# Mutating a nanobody against an HNH nuclease domain-containing protein

The target was an HNH nuclease domain-containing protein from Azospirillum.

Target sequence: MPVTPDDARLMDVQQGGRCFFCDGPVGAKATFDHLIPQAYGGIDDPANVVLAHRRCNQRKDDRLPTDEELDRFFALRRSSRLGVWPPLRALRDGDEGADEEERWMTVAQAMARER

Starting nanobody (VHH) sequence: EVQLVESGGGLVQPGGSLRLSCAASGFTFSSDPWIHWVRRAPGKGEELVARILPKDGITYYADSVKGRFTISADISKNTAYLQMNSLRVEDTAVYYCARGDYDVSGGYIDFGPDHWGQGTLVTVSS

Predicted starting complex, target first:
């Protein structure tokens, strides 16, 4: 389900008014970043979304989140109604030595199970 | 019609204080909007200074002003305030009050022109 204004407000509060990536304050023009990019099937749902500076979102572009980013996201969402999209959990639980192609395969398999 | 009117700007020496006001009309603070103070200095882009959810009392500050500036709101007067202490030359800017709505259709927080005041100039100079 798409991000609602109440969801966005909760994300903003959870992140302490700061960008997910650089931890700098977000201002008048923060953007939603899809942790698994929409270009590769990432859902437009709070369970896959963080607030970020437009510049930081652009710099992330189409990559998967890092292990550190996944740990941060899970910490923010541990007891939140916003949740965590299961493909992100599958990615975090994957092999530490996996290359990017293997990590994308993990995500693709997990996304197939959600359908 | 939504209106935001800033006041309280002026010329002050370094180390001085000013209090800015933002009187809102056309909406109420009890509807739980973010109210922002944003500044624009020559040669720099827009910088969020502080923001508040008046109903909840939740506040956030830019790192550059934390500990020196305090944002507050009076819901009964539909007015927000920025108390600026220990002012520095680099605080010189036009300060704008802006209503923050989450524009989820565009995937970002946006304060389009119809949600800004005209600004109030703060000059910090010896």
């Amino acid at each position: 389900m798409p991000v609602t204004p109440d969801d966005a407000r909760l994300m903003d509060v959870q992140q302490g008014g700061r960008c997910f990536f650089c931890d700098g304050p977000v201002g008048a023009k923060a953007t939603f970043d899809h942790l698994i990019p929409q270009a590769y099937g990432g859902i437009d749902d709070p369970a896959n979304v963080v607030l970020a500076h437009r510049r930081c979102n652009q710099r992330k572009d189409d990559r998967l989140p890092t292990d550190e980013e996944l740990d941060r996201f899970f910490a923010l969402r541990r007891s939140s109604r916003l949740g965590v999209w299961p493909p992100l959990r599958a990615l975090r639980d994957g092999d530490e030595g996996a290359d990017e192609e293997e990590r994308w395969m993990t995500v693709a398999q997990a996304m197939a199970r959600e359908r | 019609e939504v209106q935001l009117v800033e006041s309280g700007g002026g010329l002050v020496q370094p180390g001085g204080s000013l209090r800015l006001s933002c009187a809102a009309s056309g909406f109420t603070f009890s509807s739980d909007p973010w109210i922002h103070w944003v500044r624009r200095a020559p040669g720099k882009g827009e910088e969020l200074v502080a923001r508040i959810l008046p109903k909840d009392g939740i506040t956030y500050y830019a790192d550059s002003v934390k500990g020196r500036f305090t944002i507050s709101a009076d819901i009964s007067k539909n007015t927000a305030y920025l108390q600026m202490n220990s002012l520095r030359v680099e605080d010189t800017a036009v300060y704008y009050c802006a209503r923050g709505d989450y524009d989820v259709s565009g995937g970002y927080i946006d304060f389009g022109p119809d949600h800004w005041g005209q600004g109030t100039l703060v000059t910090v100079s010896s």

The site on the target comprised a helix face (Pro5, Ala8, Arg9, Asp12, Val13), loops including Gly16 to Arg18 and Pro25 to Ala28, and a strand from Lys29 to Phe32. Numbering is sequential along each chain and follows no antibody scheme.

At the start, the binder's CDR3 lay against the helix and made backbone hydrogen bonds to the strand. Binder Asp32 and Asp56 formed salt bridges with target Arg9, binder Arg51 with target Asp12, and binder Asp63 with target Arg18.

Every structure and binding effect described here was predicted by computation, not measured. A script chose the mutations, all in the binder, and each mutant was built on and compared with the baseline, the best design up to then.

## 1. Positions 51 and 104

With glutamine in place of Arg51 and leucine in place of Val104, the mutant underperformed the baseline by far in silico. Arg51, in CDR2, had paired with target Asp12, while Val104, in CDR3, had rested against target Thr4, Pro5 and Phe32. Glutamine lacks the charge and leucine reaches farther than valine, so either may have hurt. No reliable complex emerged from which to read new contacts.

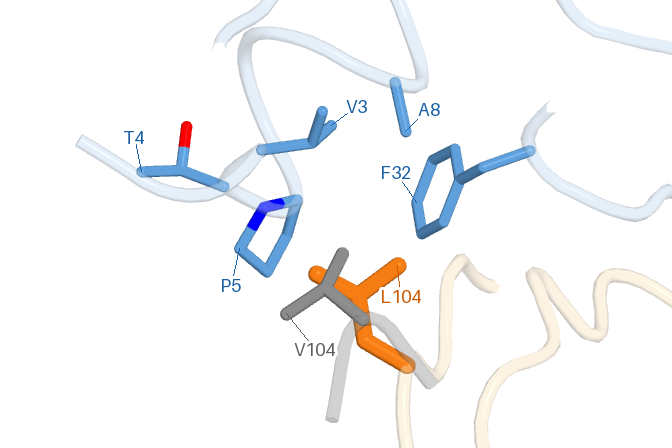
Leucine in place of Val104 near target Thr4, Pro5 and Phe32, with the old side chain gray, the new one orange and target residues blue. Dashes in these pictures mark polar contacts in a single prediction; only those that persist from model to model count as bonds in the text.

## 2. Positions 53, 104 and 107

Phenylalanine in place of Leu53, isoleucine in place of Val104 and alanine in place of Gly107 together underperformed in silico. Leu53, in CDR2, had leaned on target Arg9, and Gly107, in CDR3, had shared a backbone hydrogen bond with target Phe32. All three mutations added bulk, and even a methyl group can obstruct closely paired backbones. With the mutant's placement uncertain, crowding remained an inference.

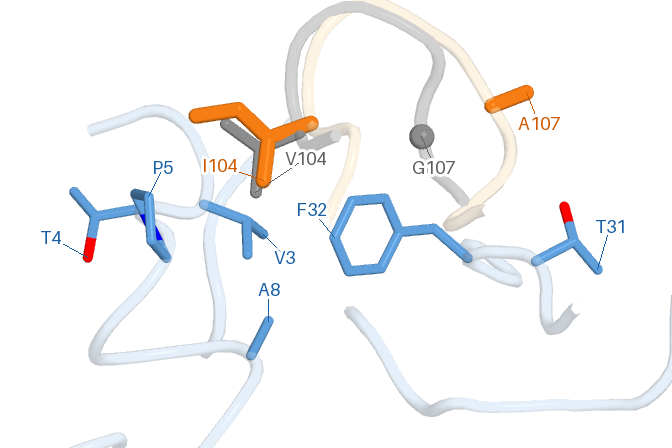
Isoleucine in place of Val104 and alanine in place of Gly107, beside target Pro5, Thr31 and Phe32.

## 3. Positions 53, 102 and 111

This mutant carried tyrosine in place of Leu53, phenylalanine in place of Tyr102 and tyrosine in place of Phe111, and it underperformed in silico. In CDR3, Tyr102 had covered target Pro5, Ala8, Arg9 and Asp12 and hydrogen-bonded to that aspartate, while Phe111 had met target Ala28. The mutant could not be positioned with confidence. Removing a bonding hydroxyl, or adding hydroxyls where nonpolar side chains had packed, could have been costly.

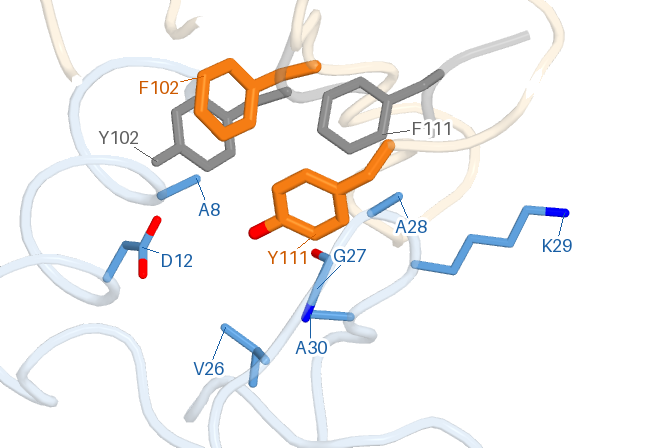
Tyrosine in place of Phe111 and phenylalanine in place of Tyr102, overlaid on the baseline pose near target Ala8, Asp12 and Ala28.

## 4. Positions 51 and 53

Asparagine in place of Arg51, combined with aspartate in place of Leu53, underperformed the baseline in silico. The pair removed the positive partner of target Asp12 and introduced a negative charge nearby. Aspartate might have paired with target Arg9, but might also have repelled target Asp12, and there was no dependable structure to settle the matter.

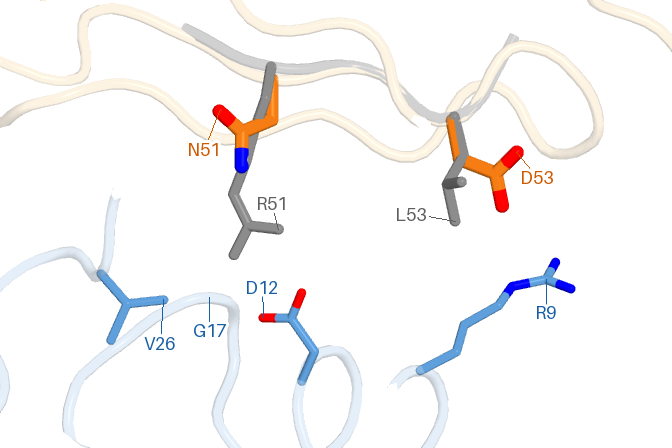
Asparagine in place of Arg51 and aspartate in place of Leu53, overlaid on the baseline pose near target Arg9 and Asp12.

## 5. Positions 34 and 104

Serine in place of Trp34 and leucine in place of Val104 gave a mutant that underperformed in silico. Trp34, in CDR1, had only grazed target Asp12, and the new contacts were unresolved. Leucine may have fitted poorly against target Pro5 and Phe32, as suspected in mutant 1, though its effect could not be separated from the serine's.

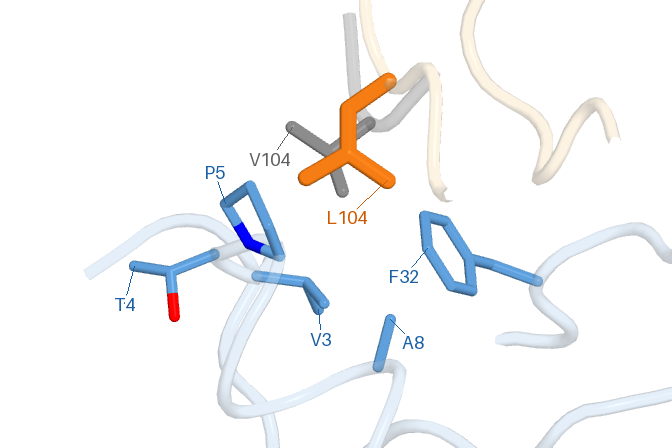
Leucine in place of Val104, with target Pro5, Ala8 and Phe32.

## 6. Positions 56 and 109

With glutamate in place of Asp56 and valine in place of Ile109, the mutant outperformed in silico and became the baseline. In CDR3, Val109 kept the backbone hydrogen bond to target Ala30 and also nestled against target Ala8, Ala30 and Phe32. Valine is branched like isoleucine but one carbon smaller, which may have suited this nonpolar patch between helix and strand. In CDR2, Glu56 lay against target Val13, whereas the aspartate had paired with target Arg9.

Elsewhere, binder Arg51 traded its salt bridge for a hydrogen bond to the backbone of target Val26, and binder Trp34 gained one to target Asp12. Binder Ile58 took over from Tyr60 against target Gly16, and binder Leu53 left target Arg9. Neither mutation could be credited alone.

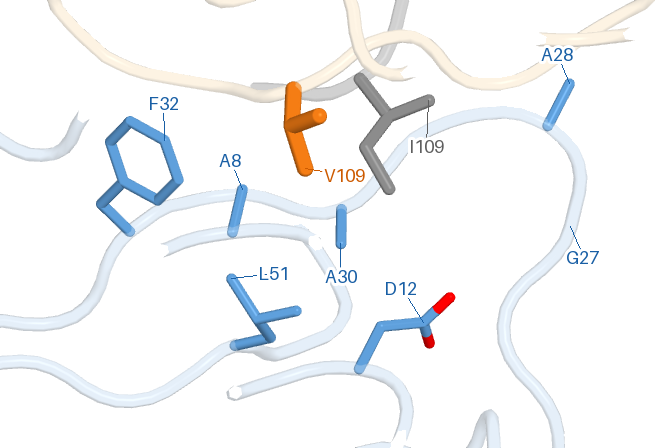
Valine in place of Ile109, among target Ala8, Ala30, Phe32 and Leu51.

## 7. Positions 51, 104 and 112

Glutamine in place of Arg51, with isoleucine in place of both Val104 and Gly112, underperformed the new baseline heavily in silico. Arg51 had hydrogen-bonded to the backbone of target Val26 and Gly27, Val104 had touched target Pro5 and Phe32, and Gly112, in CDR3, had brushed target Ala28. No convincing arrangement was found. Glutamine may have fallen short of the loop, or the isoleucines may have lacked room.

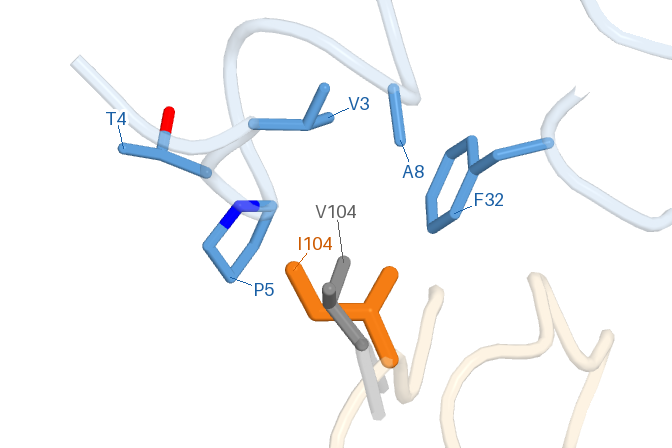
Isoleucine in place of Val104, near target Pro5, Ala8 and Phe32.

## 8. Positions 102 and 109

A mutant with arginine in place of Tyr102 and glutamine in place of Val109 underperformed by a wide margin in silico. Its contacts could not be assigned, but chemistry suggested two problems. Arginine brought a positive charge where the ring had lain against target Arg9, and glutamine offered a polar amide to the nonpolar target Ala8, Ala30 and Phe32.

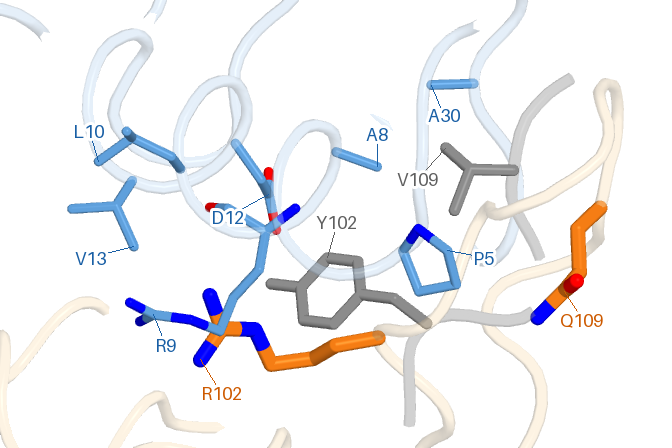
Glutamine in place of Val109 and arginine in place of Tyr102, overlaid on the baseline pose near target Ala8, Arg9, Asp12 and Ala30.

## 9. Positions 106, 109 and 112

Serine in place of Gly106, phenylalanine in place of Val109 and leucine in place of Gly112 greatly underperformed in silico. The two CDR3 glycines had skimmed target Phe32 and Ala28, respectively, and replacing them may have restricted the loop's shape. Phenylalanine may also have overfilled the space that held valine. The modelled complex was too uncertain to check either idea.

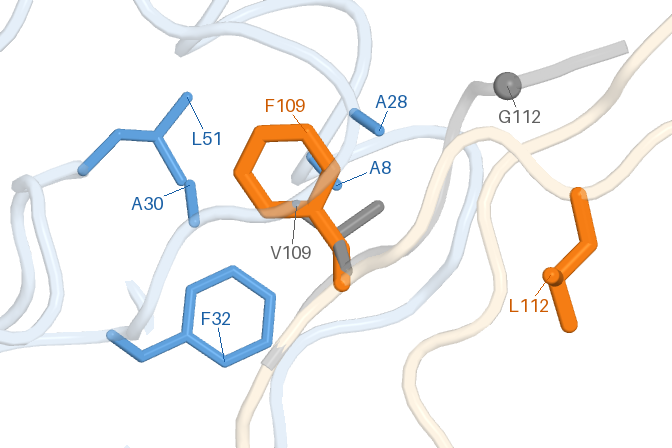
Phenylalanine in place of Val109 and leucine in place of Gly112, beside target Ala8, Ala28, Ala30 and Phe32.

## 10. Positions 53, 104 and 109

The mutations were isoleucine in place of Leu53, methionine in place of Val104 and tyrosine in place of Val109, and in silico the mutant underperformed sharply. Leu53 had made only glancing contact with target Asp12 and Val13, whereas both valines had sat against target Phe32. Enlarging the two together seemed the likelier problem, although no trustworthy structure showed it.

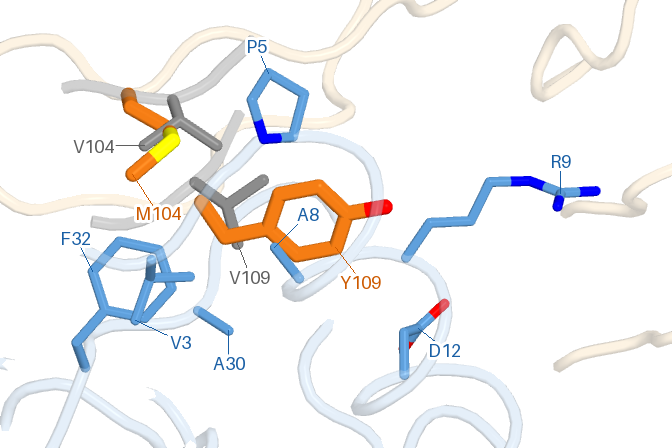
Tyrosine in place of Val109 and methionine in place of Val104, with target Pro5, Ala8, Ala30 and Phe32.

## 11. Positions 31 and 104

Glutamine in place of Ser31 and tryptophan in place of Val104 underperformed severely in silico. Ser31, in CDR1, had made no lasting contact with the target, and the mutant found no clear placement. Suspicion fell on the large indole, which probably could not fit against target Pro5 and Phe32 as valine had, though an indirect effect of the glutamine remained possible.

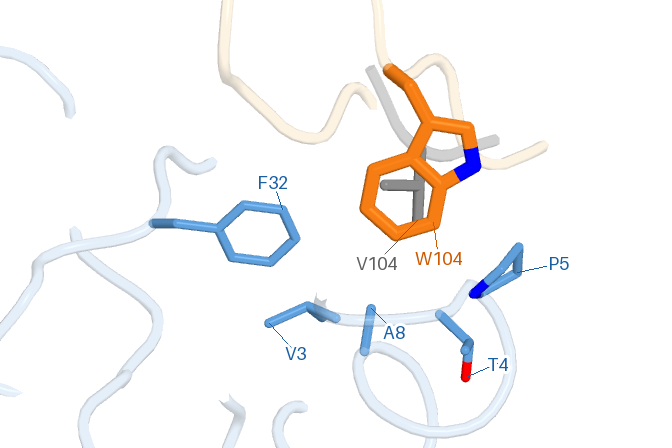
Tryptophan in place of Val104, near target Val3, Pro5 and Phe32.

## 12. Positions 51, 102 and 104

Carrying valine in place of Arg51, aspartate in place of Tyr102 and isoleucine in place of Val104, this mutant underperformed by far in silico. Its interface was undefined. Valine's side chain could not reproduce arginine's hydrogen bonds to the target loop, and aspartate exchanged the ring for a charge likely to repel target Asp12. Isoleucine again added bulk beside target Phe32.

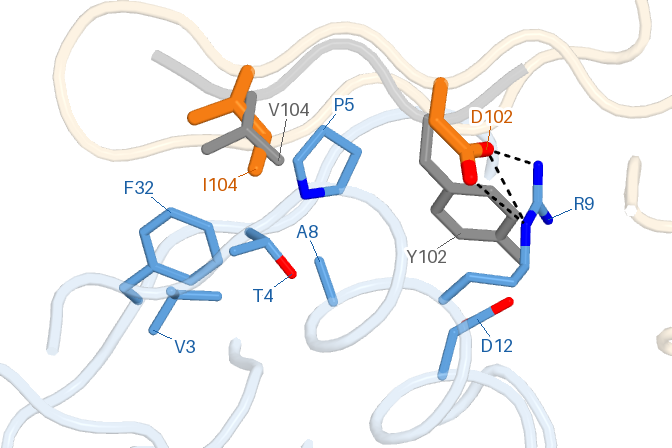
Isoleucine in place of Val104 and aspartate in place of Tyr102, beside target Pro5, Arg9, Asp12 and Phe32.

## 13. Positions 34, 58 and 103

Glutamine in place of Trp34, valine in place of Ile58 and tyrosine in place of Asp103 outperformed by a wide margin in silico, and all three entered the baseline. In CDR2, Val58 kept isoleucine's contact with target Gly16 and added target Arg18. Gln34 only grazed target Asp12, to which tryptophan had hydrogen-bonded.

Binder Arg51 regained its salbridge-forming position at target Asp12 while still bonding to target Val26, perhaps because the smaller residue 34 left room. Binder Leu48, in the framework, settled against target Gly27 and Ala28, and binder Asp32 lost its salt bridge to target Arg9. Position 103, in CDR3, had no steady target contact before or after, so contacts did not explain any part it played. The gain could be assigned only to the trio.

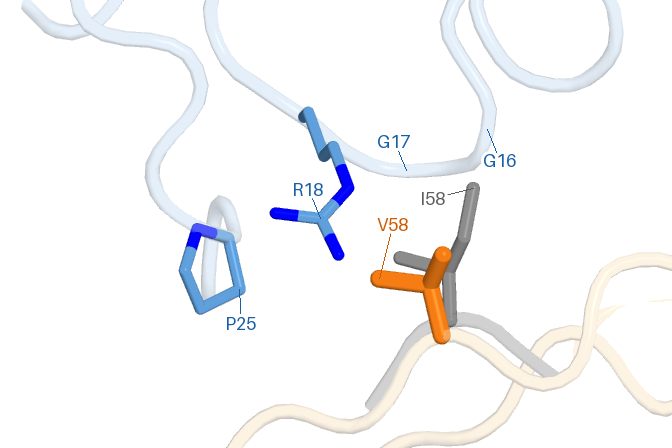
Valine in place of Ile58 near target Gly16, Gly17 and Arg18, with the previous binder overlaid on the new pose.

## 14. Positions 51, 102 and 108

With glutamine in place of Arg51, phenylalanine in place of Tyr102 and histidine in place of Tyr108, the mutant greatly underperformed the new baseline in silico. The mutations removed both the charge and the hydroxyl that had held target Asp12, a plausible cause. Histidine also offered a smaller ring where Tyr108, in CDR3, had covered target Lys29 and Thr31. No reliable complex was obtained.

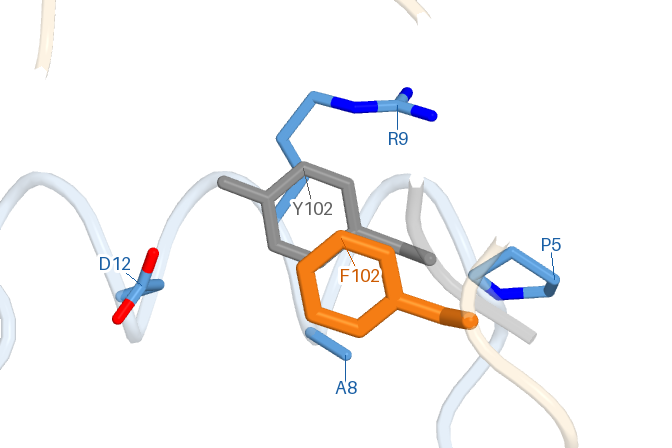
Phenylalanine in place of Tyr102, with target Pro5, Ala8, Arg9 and Asp12.

## 15. Positions 31 and 58

Glycine in place of Ser31 and threonine in place of Val58 underperformed heavily in silico. Position 31 lost its faint contact with target Arg9. Thr58 still met target Gly16 but no longer target Arg18, and binder Leu53 came away from target Asp12. Threonine swaps one of valine's methyl groups for a hydroxyl, which may have packed less well, and glycine may have loosened CDR1. These modest contact changes did not fully explain so large a drop.

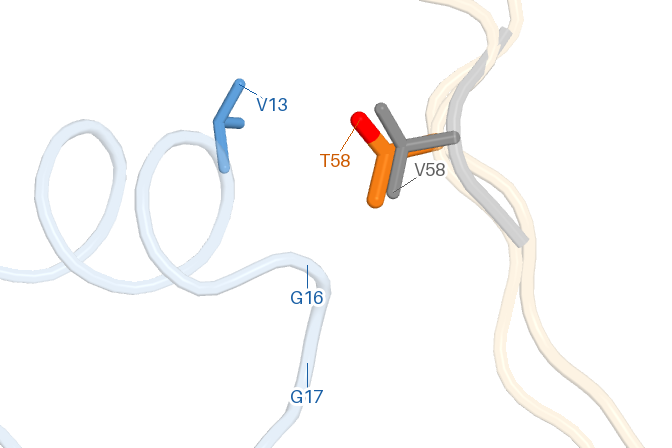
Threonine in place of Val58 near target Val13, Gly16 and Gly17, with the baseline binder overlaid on the mutant's pose.

## 16. Positions 58, 100 and 109

Isoleucine in place of both Val58 and Val109, with valine in place of Gly100, underperformed sharply in silico. Ile58 touched target Val13 and Gly16 but missed target Arg18. Ile109 kept all of valine's contacts, and position 100, in CDR3, had no steady target contact in either form. However, binder Tyr108 and Phe111 both lost contact with target Lys29, and Phe111 also with target Asp12, suggesting that added bulk had shifted CDR3.

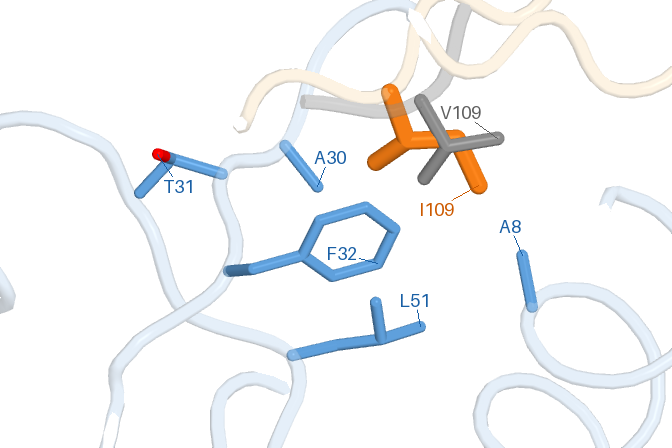
Isoleucine in place of Val109, among target Ala8, Ala30 and Phe32.

## The best design and what the target favored

Mutant 13 was the best overall, far outperforming the start in silico with a confidently predicted interface. It carried glutamine in place of Trp34, glutamate in place of Asp56, valine in place of Ile58, tyrosine in place of Asp103 and valine in place of Ile109.

Final sequence: EVQLVESGGGLVQPGGSLRLSCAASGFTFSSDPQIHWVRRAPGKGEELVARILPKEGVTYYADSVKGRFTISADISKNTAYLQMNSLRVEDTAVYYCARGDYYVSGGYVDFGPDHWGQGTLVTVSS

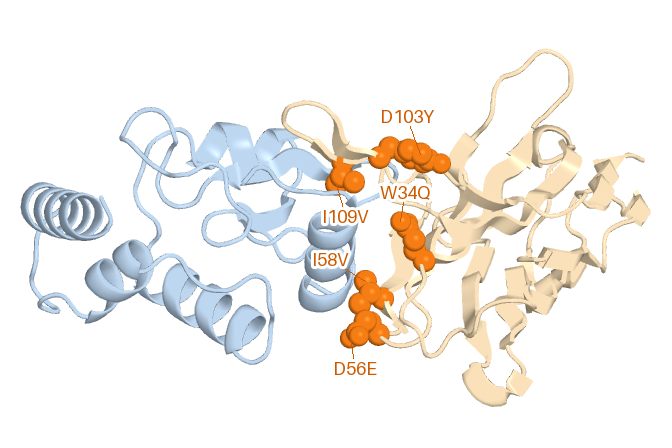
The whole final complex, with the target pale blue, the binder pale orange and the side chains that differ from the start as orange spheres.

No mutation was tested alone, so preferences at single positions remained inferences. The predictions favored a CDR3 running along the target strand, with binder Gly107, Val109 and Phe111 making backbone hydrogen bonds to target Phe32, Ala30 and Ala28, respectively, and aromatic rings at binder 108 and 111 covering target Lys29. On the helix, they favored holding target Asp12 with both a long, positive arginine at binder 51 and the hydroxyl of a tyrosine at binder 102, whose ring lay across the helix face.

Compact nonpolar side chains were preferred at binder 58, 104 and 109, with valine at all three in the best design, alongside Gln34, Glu56 and Tyr103. The predictions disfavored combinations that replaced binder Arg51 or Tyr102, put larger or more polar residues at those valines, or added side chains to the CDR3 glycines.